An arginine projects from a helix at this site, offering a positive charge to pair with and a long stem to pack against. It belongs to the target, a Primase C-terminal 1 domain-containing protein from Corynebacterium, possibly represented here by a single domain. The binder is an antibody Fv, numbered sequentially along each chain rather than by an antibody scheme. Every structure here is computer-generated, and every effect on binding is predicted from those structures, not measured.

Target sequence: MWGETHPAEAAYYANIAVHRGWHVAADRAMGYLANTGREFTADDLRRLLDQAGDPTTPNAYGGLLMAWSRRGIIRKTGYRCSTQPKRHGGVNAVWVGTK

Starting design: VH: EVQLVQSGPELKKPGASVKVSCKASGYTSTIPSMNWVRQAPGQGLEWMGWIFKSFSEPTYADDFKGRFVFSLDTSVSTAYLQISSLKAEDTAVYYCERALQDINWGQGTLVTVSS VL: DIQVTQSPSSLSASVGDRVTITCITSTDTNGLINWYQQKPGKVPKLLISGATTLSPGVPSRFSGSGSGTDFTLTISSLQPEDVATYYCLQFLRLPWTFGQGTKVEIK

A model of the two together, with the target as the first chain:
């Protein structure tokens, strides 16, 4: 955990320090996504958390995935084109829950 | 503020069926998921499983595979728990709780199964 | 299944006492533990998410700590309204499992 922290991870940690409702929902969403056996992206995470209120920064979603990957709960498997309406030509990392 | 309102208590005989509803209010969008939790009289909490709109099938804990069926009706923001072939040991309070925002649980539905 | 064991099963303490409840899991849960409070005759209420994060509106006398397989819920100064049964839940692996509960009473 200590040492080098990616800026997106720093944004995630800063967000959960001040946004407890979002943090509660984010923990539960990761518990669900990591247990499905299906691949998922940040777009899936955003869709699940739409009703939890906005994070303090959009980077919080990517940061969440990075933080949980460092904990060994999920792993990256590849990349996929974004399904978000406003993310033209963008790509999302693809994740799956670890065994 | 989001509230989950469950249907009222049920008194049933063994072999009957029951359908418990859990309606969300205060939303402007559909319910994405729901957890169900059982509490038998004087006992602890037991996770029954969950249903998630984005997946084709609900997930059930082993003890709840078979007679227990979860469903969602997103048009009326309502989740359902149906229990068929009721047994006396199904007597319990059944709670719904939002899978991702479990700050507020439904008030519980007492299902009593007795001869 | 991940087994979740709470201790003690019950306790009785005076108003103002520091109360600790432990939750032991059969495998490392990576901090994916929630704590719930159920007051007599009431529905359960989320107190702590992810082992340490206080749920909105929960009094600051409640705190969560721990890692790996060992987790603790602490009430720094027990109040009369804290009479309840407390449950931990692991949500790392399906099926999600609750501890058996810890009943807290006032002497």
């Amino acid at each position: 955990m200590w040492g080098e922290t990616h800026p997106a991870e720093a944004a995630y940690y800063a967000n959960i320090a001040v946004h407890r409702g979002w943090h509660v929902a984010a923990d539960r969403a990761m518990g669900y996504l990591a247990n499905t056996g299906r691949e998922f992206t940040a777009d899936d995470l955003r869709r699940l958390l739409d009703q939890a209120g906005d994070p303090t920064t959009p980077n919080a979603y990517g940061g969440l995935l990075m933080a949980w990957s460092r904990r060994g709960i999920i792993r990256k498997t590849g990349y996929r084109c974004s399904t978000q309406p406003k993310r033209h030509g963008g790509v999302n990392a693809v994740w799956v829950g670890t065994k | 503020e989001v509230q989950l309102v469950q249907s009222g208590p049920e008194l049933k005989k063994p072999g009957a069926s029951v359908k418990v509803s859990c309606k969300a209010s205060g939303y402007t969008s559909t319910i994405p998921s729901m957890n169900w939790v059982r509490q038998a009289p004087g006992q602890g909490l037991e996770w029954m499983g969950w249903i998630f709109k984005s997946f084709s099938e609900p997930t059930y804990a082993d003890d709840f595979k078979g007679r227990f069926v979860f469903s969602l009706d997103t048009s009326v923001s309502t989740a359902y728990l149906q229990i068929s072939s009721l047994k006396a040991e199904d007597t319990a309070v059944y709670y719904c709780e939002r899978a991702l925002q479990d700050i507020n649980w439904g008030q519980g539905t007492l299902v009593t199964v007795s001869s | 299944d991940i087994q979740v064991t709470q201790s003690p099963s019950s306790l009785s303490a005076s108003v103002g006492d520091r109360v600790t409840i432990t939750c032991i899991t059969s495998t490392d849960t990576n901090g994916l533990i929630n704590w719930y409070q159920q007051k007599p005759g009431k529905v359960p209420k989320l107190l702590i998410s992810g082992a340490t994060t206080l749920s909105p509106g929960v009094p600051s006398r409640f705190s969560g700590s721990g890692s790996g397989t060992d987790f603790t819920l602490t009430i720094s100064s027990l109040q009369p309204e804290d009479v309840a049964t407390y449950y931990c839940l692991q949500f790392l692996r399906l099926p999600w499992t609750f501890g058996q509960g810890t009943k807290v009473e006032i002497k």

The arginine is target R28. Its helix also carries V24, Y32 and N35, while target L48 and W68 sit on other helices and T36 and Q51 lie in loops. Each candidate is made from the incumbent, the best design so far, and compared with it.

Problem: What does heavy-chain Q101L do in CDR-H3?

Solution: It is predicted to be harmful. The glutamine hydrogen-bonds to the backbone of target Q51 and packs against Q51 and A52. Leucine cannot make that bond, which may be why the candidate has no dependable pose.

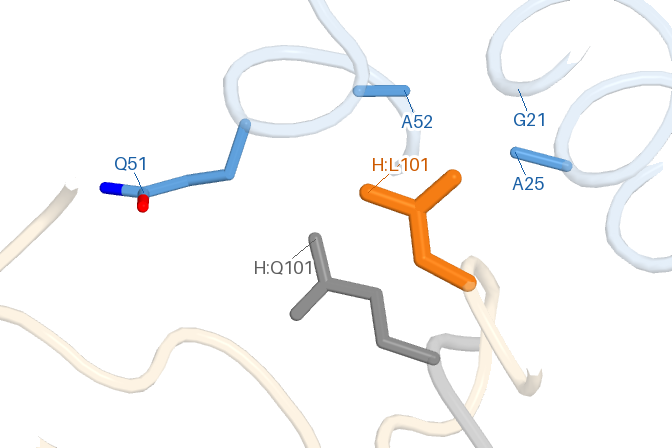
Heavy-chain Q101L near target Q51 and A52, with the old side chain gray, the new one orange and target residues blue. Here and below, any dashes link polar atoms that lie close in one sampled model; a bond that most other predictions lack is treated as absent in the text.

Problem: How does heavy-chain A99V in CDR-H3 fare with light-chain T53H in CDR-L2?

Solution: The pair ranks worse. In the incumbent, the alanine's backbone hydrogen-bonds to target R28, and the threonine rests against target R20. The candidate cannot be placed with confidence, so we can neither read its contacts nor blame one edit.

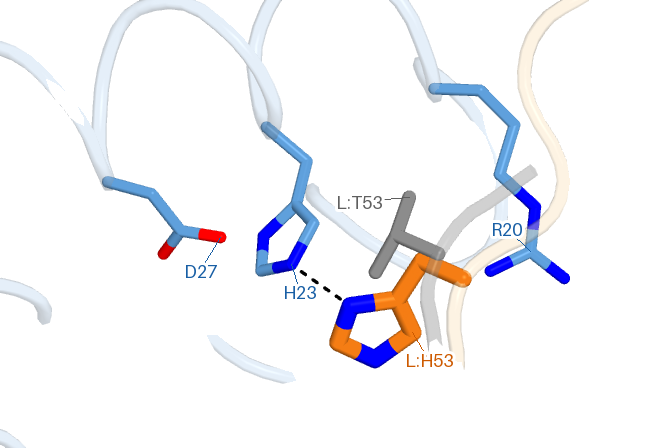
Light-chain T53H beside target R20, H23 and D27.

Problem: Suppose the light chain takes S49W in the framework and T53R in CDR-L2. What follows?

Solution: The candidate is predicted to bind worse. The small serine packs against target V24, and the threonine against target R20. Tryptophan might crowd the helix, and arginine might be repelled by R20, but with two edits and an uncertain pose these remain guesses.

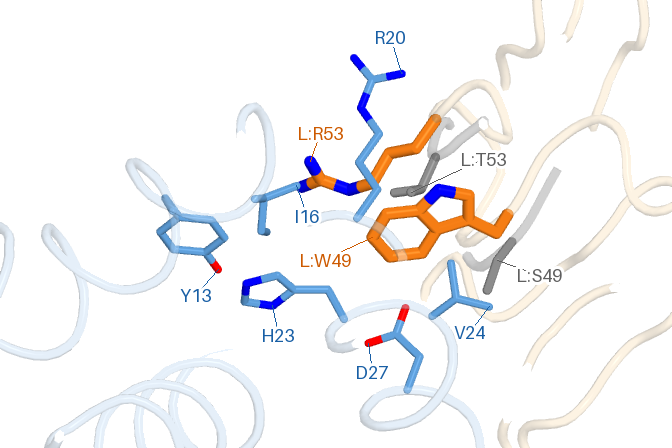
Light-chain S49W and T53R with target R20, H23, V24 and D27.

Problem: What comes of light-chain L92A in CDR-L3?

Solution: The edit is computed to be unfavorable. The leucine hydrogen-bonds to target N35 through its backbone and packs against target I73. No reliable pose emerges with alanine. Since it has the same backbone groups, the missing nonpolar bulk is the likelier cause.

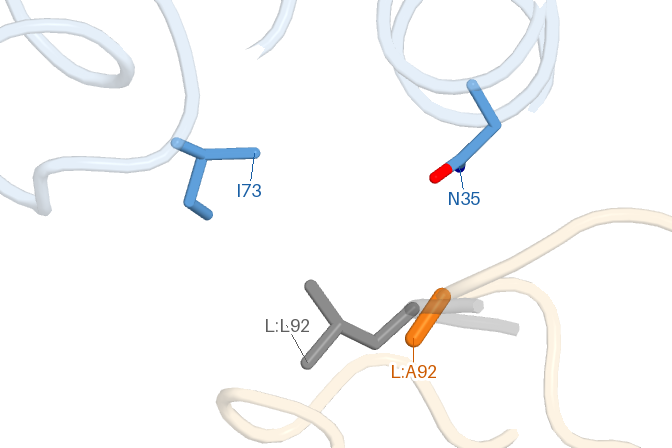
Light-chain L92A near target N35 and I73.

Problem: And light-chain W96D, in the same loop?

Solution: This is predicted to be harmless, ranking about level. Tryptophan packs against target R28; aspartate forms a salt bridge with it instead, and both hydrogen-bonds to and packs against target Y32. The heavy chain also gains packing on target Y32 and L48. These gains seem to offset the lost ring, but a tie leaves the incumbent in place.

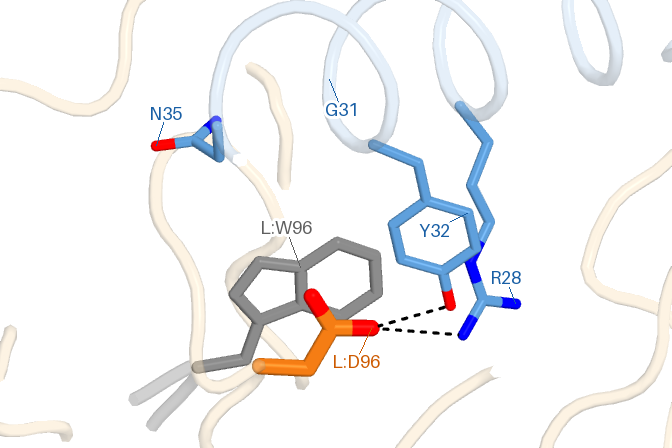
Light-chain W96D with target R28, G31, Y32 and N35.

Problem: Heavy-chain E97D shortens an acidic side chain at the base of CDR-H3. What is the effect?

Solution: The candidate ranks far worse. The glutamate forms a salt bridge with target R28, and the aspartate version yields no trustworthy pose. The charge is unchanged, so reach probably matters: one methylene less may leave the carboxylate too far away.

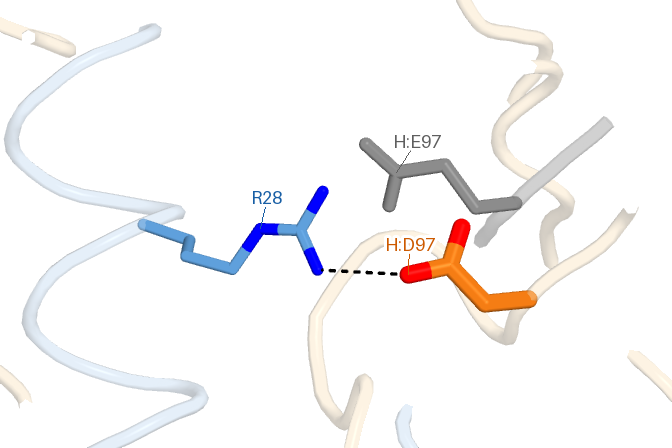
Heavy-chain E97D and target R28.

Problem: What happens when light-chain R93K and W96F enter CDR-L3 together?

Solution: The result is a much poorer predicted binder. The arginine packs against target K99, and the tryptophan against target R28. Both edits preserve chemical class, yet the candidate's placement is unresolved. Aspartate was tolerated at light-chain 96, but that does not tell us how phenylalanine behaves alone.

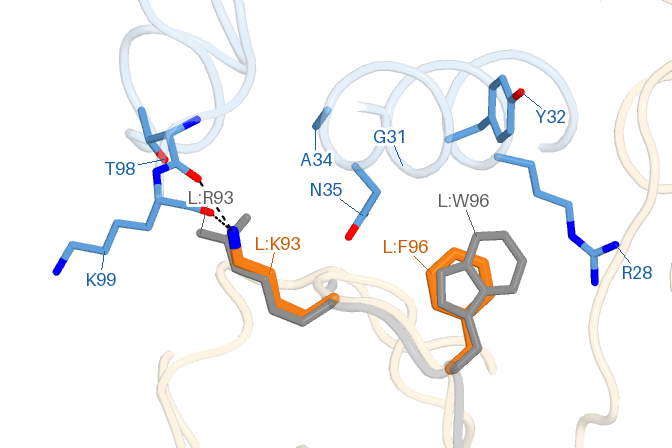
Light-chain R93K and W96F with target R28, Y32, N35 and K99.

Problem: How does heavy-chain S33I in CDR-H1 perform alongside light-chain T53N in CDR-L2?

Solution: The pair is predicted to bind far better, and this candidate becomes the incumbent. Where serine made no steady contact, isoleucine packs against target Y32 and L48, a natural fit for a nonpolar side chain. Asparagine trades threonine's packing on target R20 for hydrogen bonds to the R20 backbone and to target H23, against which it also packs.

Elsewhere, heavy-chain F52 reaches target T36 and heavy-chain I103 reaches target V24, while heavy-chain A99 loses its backbone bond to target R28. Both edits add plausible contacts, so the credit stays with the pair.

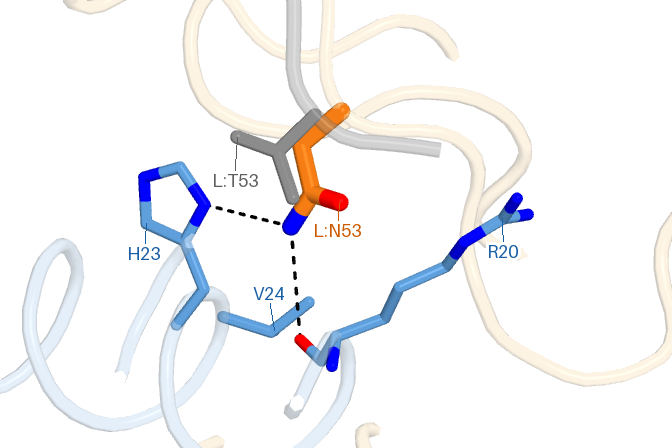
Light-chain T53N with target R20, H23 and V24.

Problem: With those two edits carried forward, what does heavy-chain F52L do in CDR-H2?

Solution: It is computed to be unfavorable. Phenylalanine packs against target Y32 and T36, whereas leucine holds no lasting contact. Being nonpolar is apparently not enough here; the ring's length and flat face seem to count.

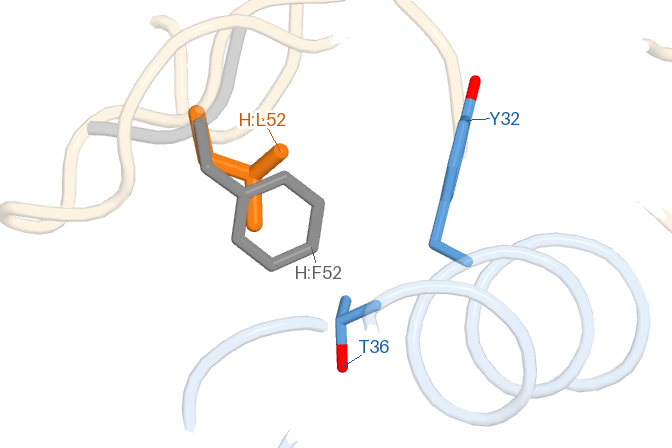
Heavy-chain F52L near target Y32 and T36.

Problem: Take heavy-chain E57Q in CDR-H2 with heavy-chain A99L in CDR-H3. Where does this candidate rank?

Solution: It ranks far worse. Neither residue at heavy-chain 57 steadily touches the target, and leucine at 99 packs against target R28 as alanine did. Heavy-chain Q101 and I103 lose their packing on target A52 and V24 respectively, and light-chain N30 loses a hydrogen bond to the backbone of target R71. These scattered losses do not reveal which edit is responsible.

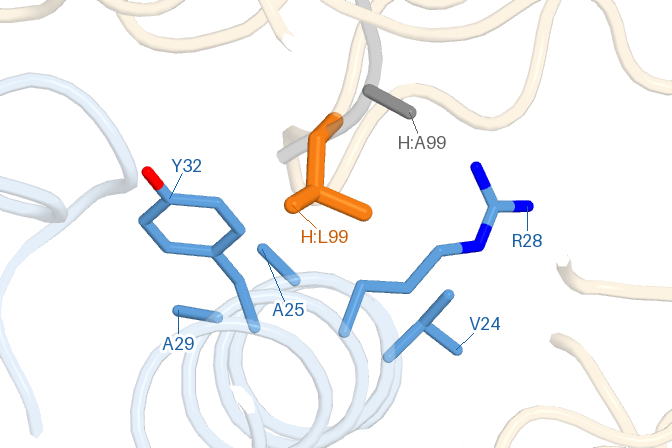
Heavy-chain A99L among target V24, A25, R28, A29 and Y32.

Problem: What about heavy-chain I33L in CDR-H1 with heavy-chain S56N in CDR-H2?

Solution: The pair is predicted to be harmless, and the incumbent stays. Leucine keeps isoleucine's packing on target Y32 but loses target L48. Serine only grazes target R38, and asparagine makes no steady contact. Perhaps in compensation, heavy-chain T30 gains a hydrogen bond to target Q51 and heavy-chain A99 gains packing on target Y32.

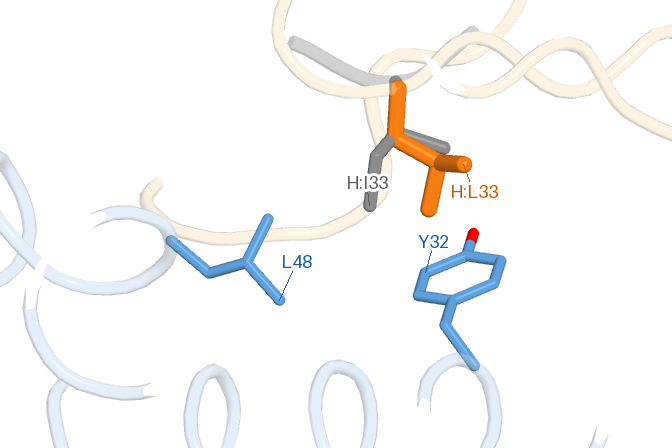
Heavy-chain I33L with target Y32 and L48.

Problem: How do heavy-chain N35V in CDR-H1 and light-chain L92I in CDR-L3 fare together?

Solution: They make a poorer predicted binder. Valine replaces a hydrogen bond to target Y32 with packing alone, while isoleucine keeps leucine's contacts with target N35 and I73. Some packing is gained elsewhere, but the light chain loses a contact with target V24 and a bond to the backbone of target K99. The missing bond to the tyrosine is a reasonable suspect, though neither edit is isolated.

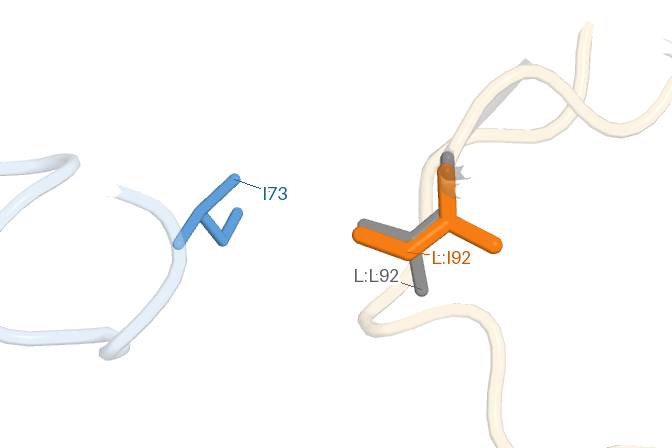
Light-chain L92I beside target I73.

Problem: What is the effect of heavy-chain S56R in CDR-H2?

Solution: It is predicted to be harmful. Serine brushes target R38, but arginine finds no steady partner. Packing shifts elsewhere, with gains on target Q51, Y32 and G31 and losses on V24 and D27. Repulsion from R38 is conceivable, although the contacts give no clear explanation.

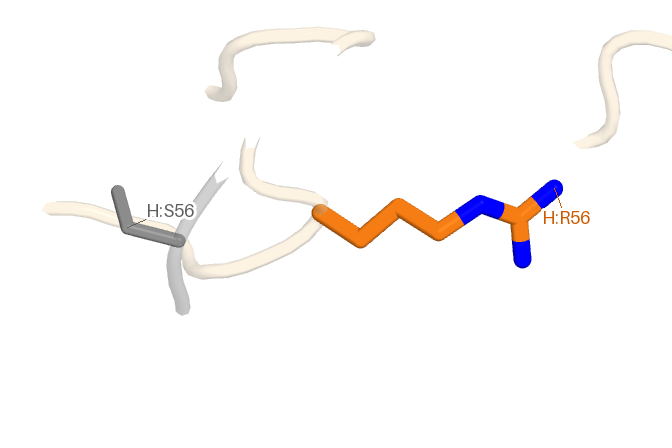
Heavy-chain S56R, with the old binder laid onto the new pose and no target residue close enough to draw.

Problem: Where does heavy-chain L100G, in CDR-H3, leave us?

Solution: The candidate ranks worse. Leucine packs against target A29, Y32 and L48, while glycine only skims target A25. New packing elsewhere on target Y32 and G31 does not make up for it. Removing the side chain probably leaves a nonpolar patch uncovered and may loosen the loop.

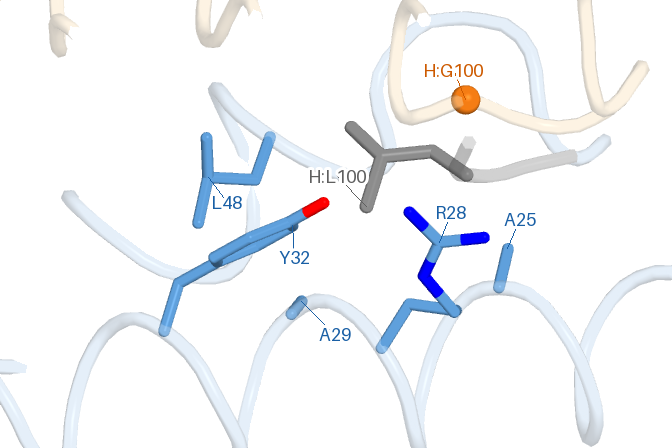
Heavy-chain L100G with target A25, A29, Y32 and L48.

Problem: What does heavy-chain F55S do in CDR-H2?

Solution: It is computed to be strongly unfavorable. The phenylalanine lies against target T36 and R38, and serine keeps neither contact. Light-chain L46 also loses target V24. A broad ring can cover a threonine and an arginine stem, which a small polar side chain presumably cannot.

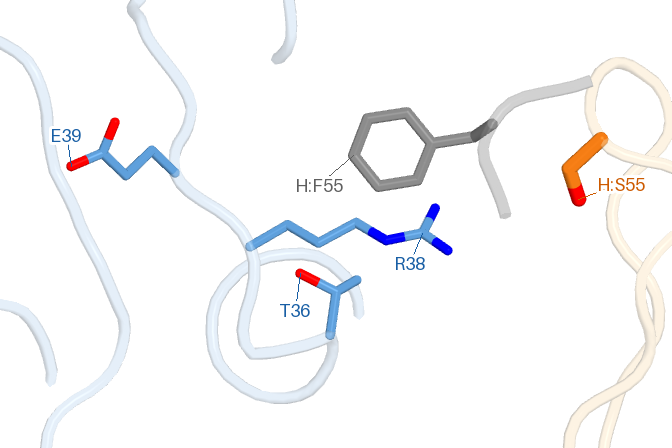
Heavy-chain F55S near target T36, R38 and E39.

Problem: How does heavy-chain S56F, one position along, compare?

Solution: It is predicted to bind worse. Serine's glancing contact with target R38 gives way to a ring with no steady partner. The heavy chain gains contacts with target Q51 and Y32, but the light chain loses hydrogen bonds to target R71 and the K99 backbone. Taken with the arginine result, this suggests that bulk at heavy-chain 56 disturbs the fit without adding a contact of its own.

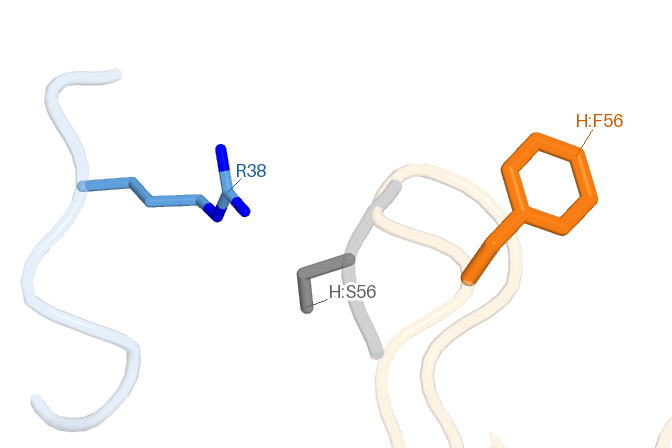
Heavy-chain S56F and target R38.

Problem: What follows from light-chain L32V in CDR-L1?

Solution: The edit is computed to be neutral, so it is not kept. Both leucine and valine pack against target W68. The broad indole ring seems to accept either aliphatic partner.

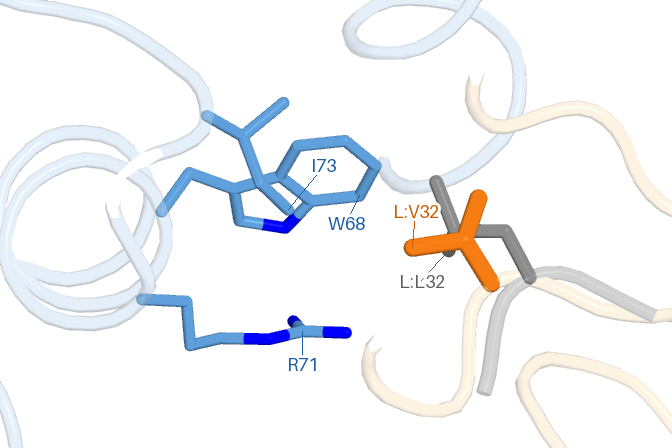
Light-chain L32V with target W68, R71 and I73.

Problem: What does heavy-chain A99L do on its own in CDR-H3?

Solution: It is predicted to be helpful, and the candidate becomes the incumbent. Alanine packs against target R28; leucine keeps that contact and adds target Y32, although heavy-chain I103 loses target V24. The longer side chain plausibly fills space between the arginine stem and the tyrosine ring. The same edit ranked far worse when paired with heavy-chain E57Q, which points to E57Q, alone or in that combination, as the liability despite its lack of steady target contact.

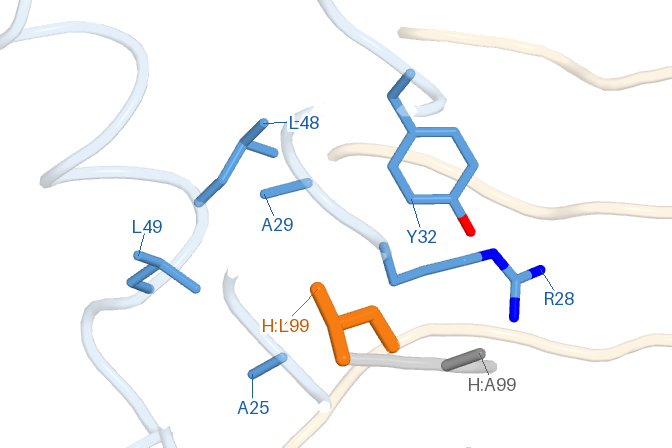
Heavy-chain A99L among target R28, A29, Y32 and L48.

This incumbent is the best design overall. It carries heavy-chain S33I and A99L and light-chain T53N, has a confidently modelled interface, and is predicted to bind far better than the start.

Final design: VH: EVQLVQSGPELKKPGASVKVSCKASGYTSTIPIMNWVRQAPGQGLEWMGWIFKSFSEPTYADDFKGRFVFSLDTSVSTAYLQISSLKAEDTAVYYCERLLQDINWGQGTLVTVSS VL: DIQVTQSPSSLSASVGDRVTITCITSTDTNGLINWYQQKPGKVPKLLISGATNLSPGVPSRFSGSGSGTDFTLTISSLQPEDVATYYCLQFLRLPWTFGQGTKVEIK

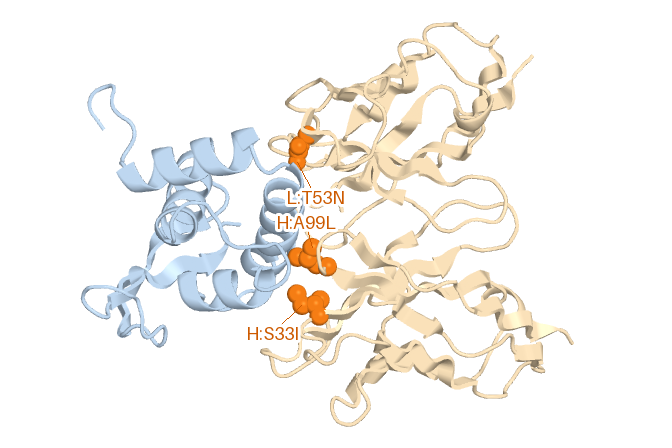
The final complex, with the target pale blue, the binder pale orange and side chains that differ from the start as orange spheres.

What, then, does this target want? The predictions favor a binder built around target R28 and Y32. For R28, they favor glutamate at heavy-chain 97, with packing from heavy-chain L99 and light-chain F91 and W96, though aspartate at light-chain 96 was an even trade in the starting design. Around target Y32, L48 and T36, they favor aliphatic side chains at heavy-chain 33 and 99 and aromatic rings at heavy-chain 52 and 55. Leucine is also preferred to glycine at heavy-chain 100, although it shows no steady contact in the final model.

Toward the edges, the predictions favor glutamine at heavy-chain 101 facing target Q51, nonpolar bulk at light-chain 92 against target I73, and leucine or valine at light-chain 32 against target W68. Hydrogen-bonding asparagines at light-chain 53, by target R20 and H23, and at heavy-chain 35, by target Y32, also appear suitable, on the evidence of paired edits only.

They disfavor shortening the acid at heavy-chain 97, removing the CDR-H2 rings, putting bulk at heavy-chain 56 and, less directly, neutralizing heavy-chain E57. Added size is favored where it meets target surface, above all the nonpolar patch around Y32.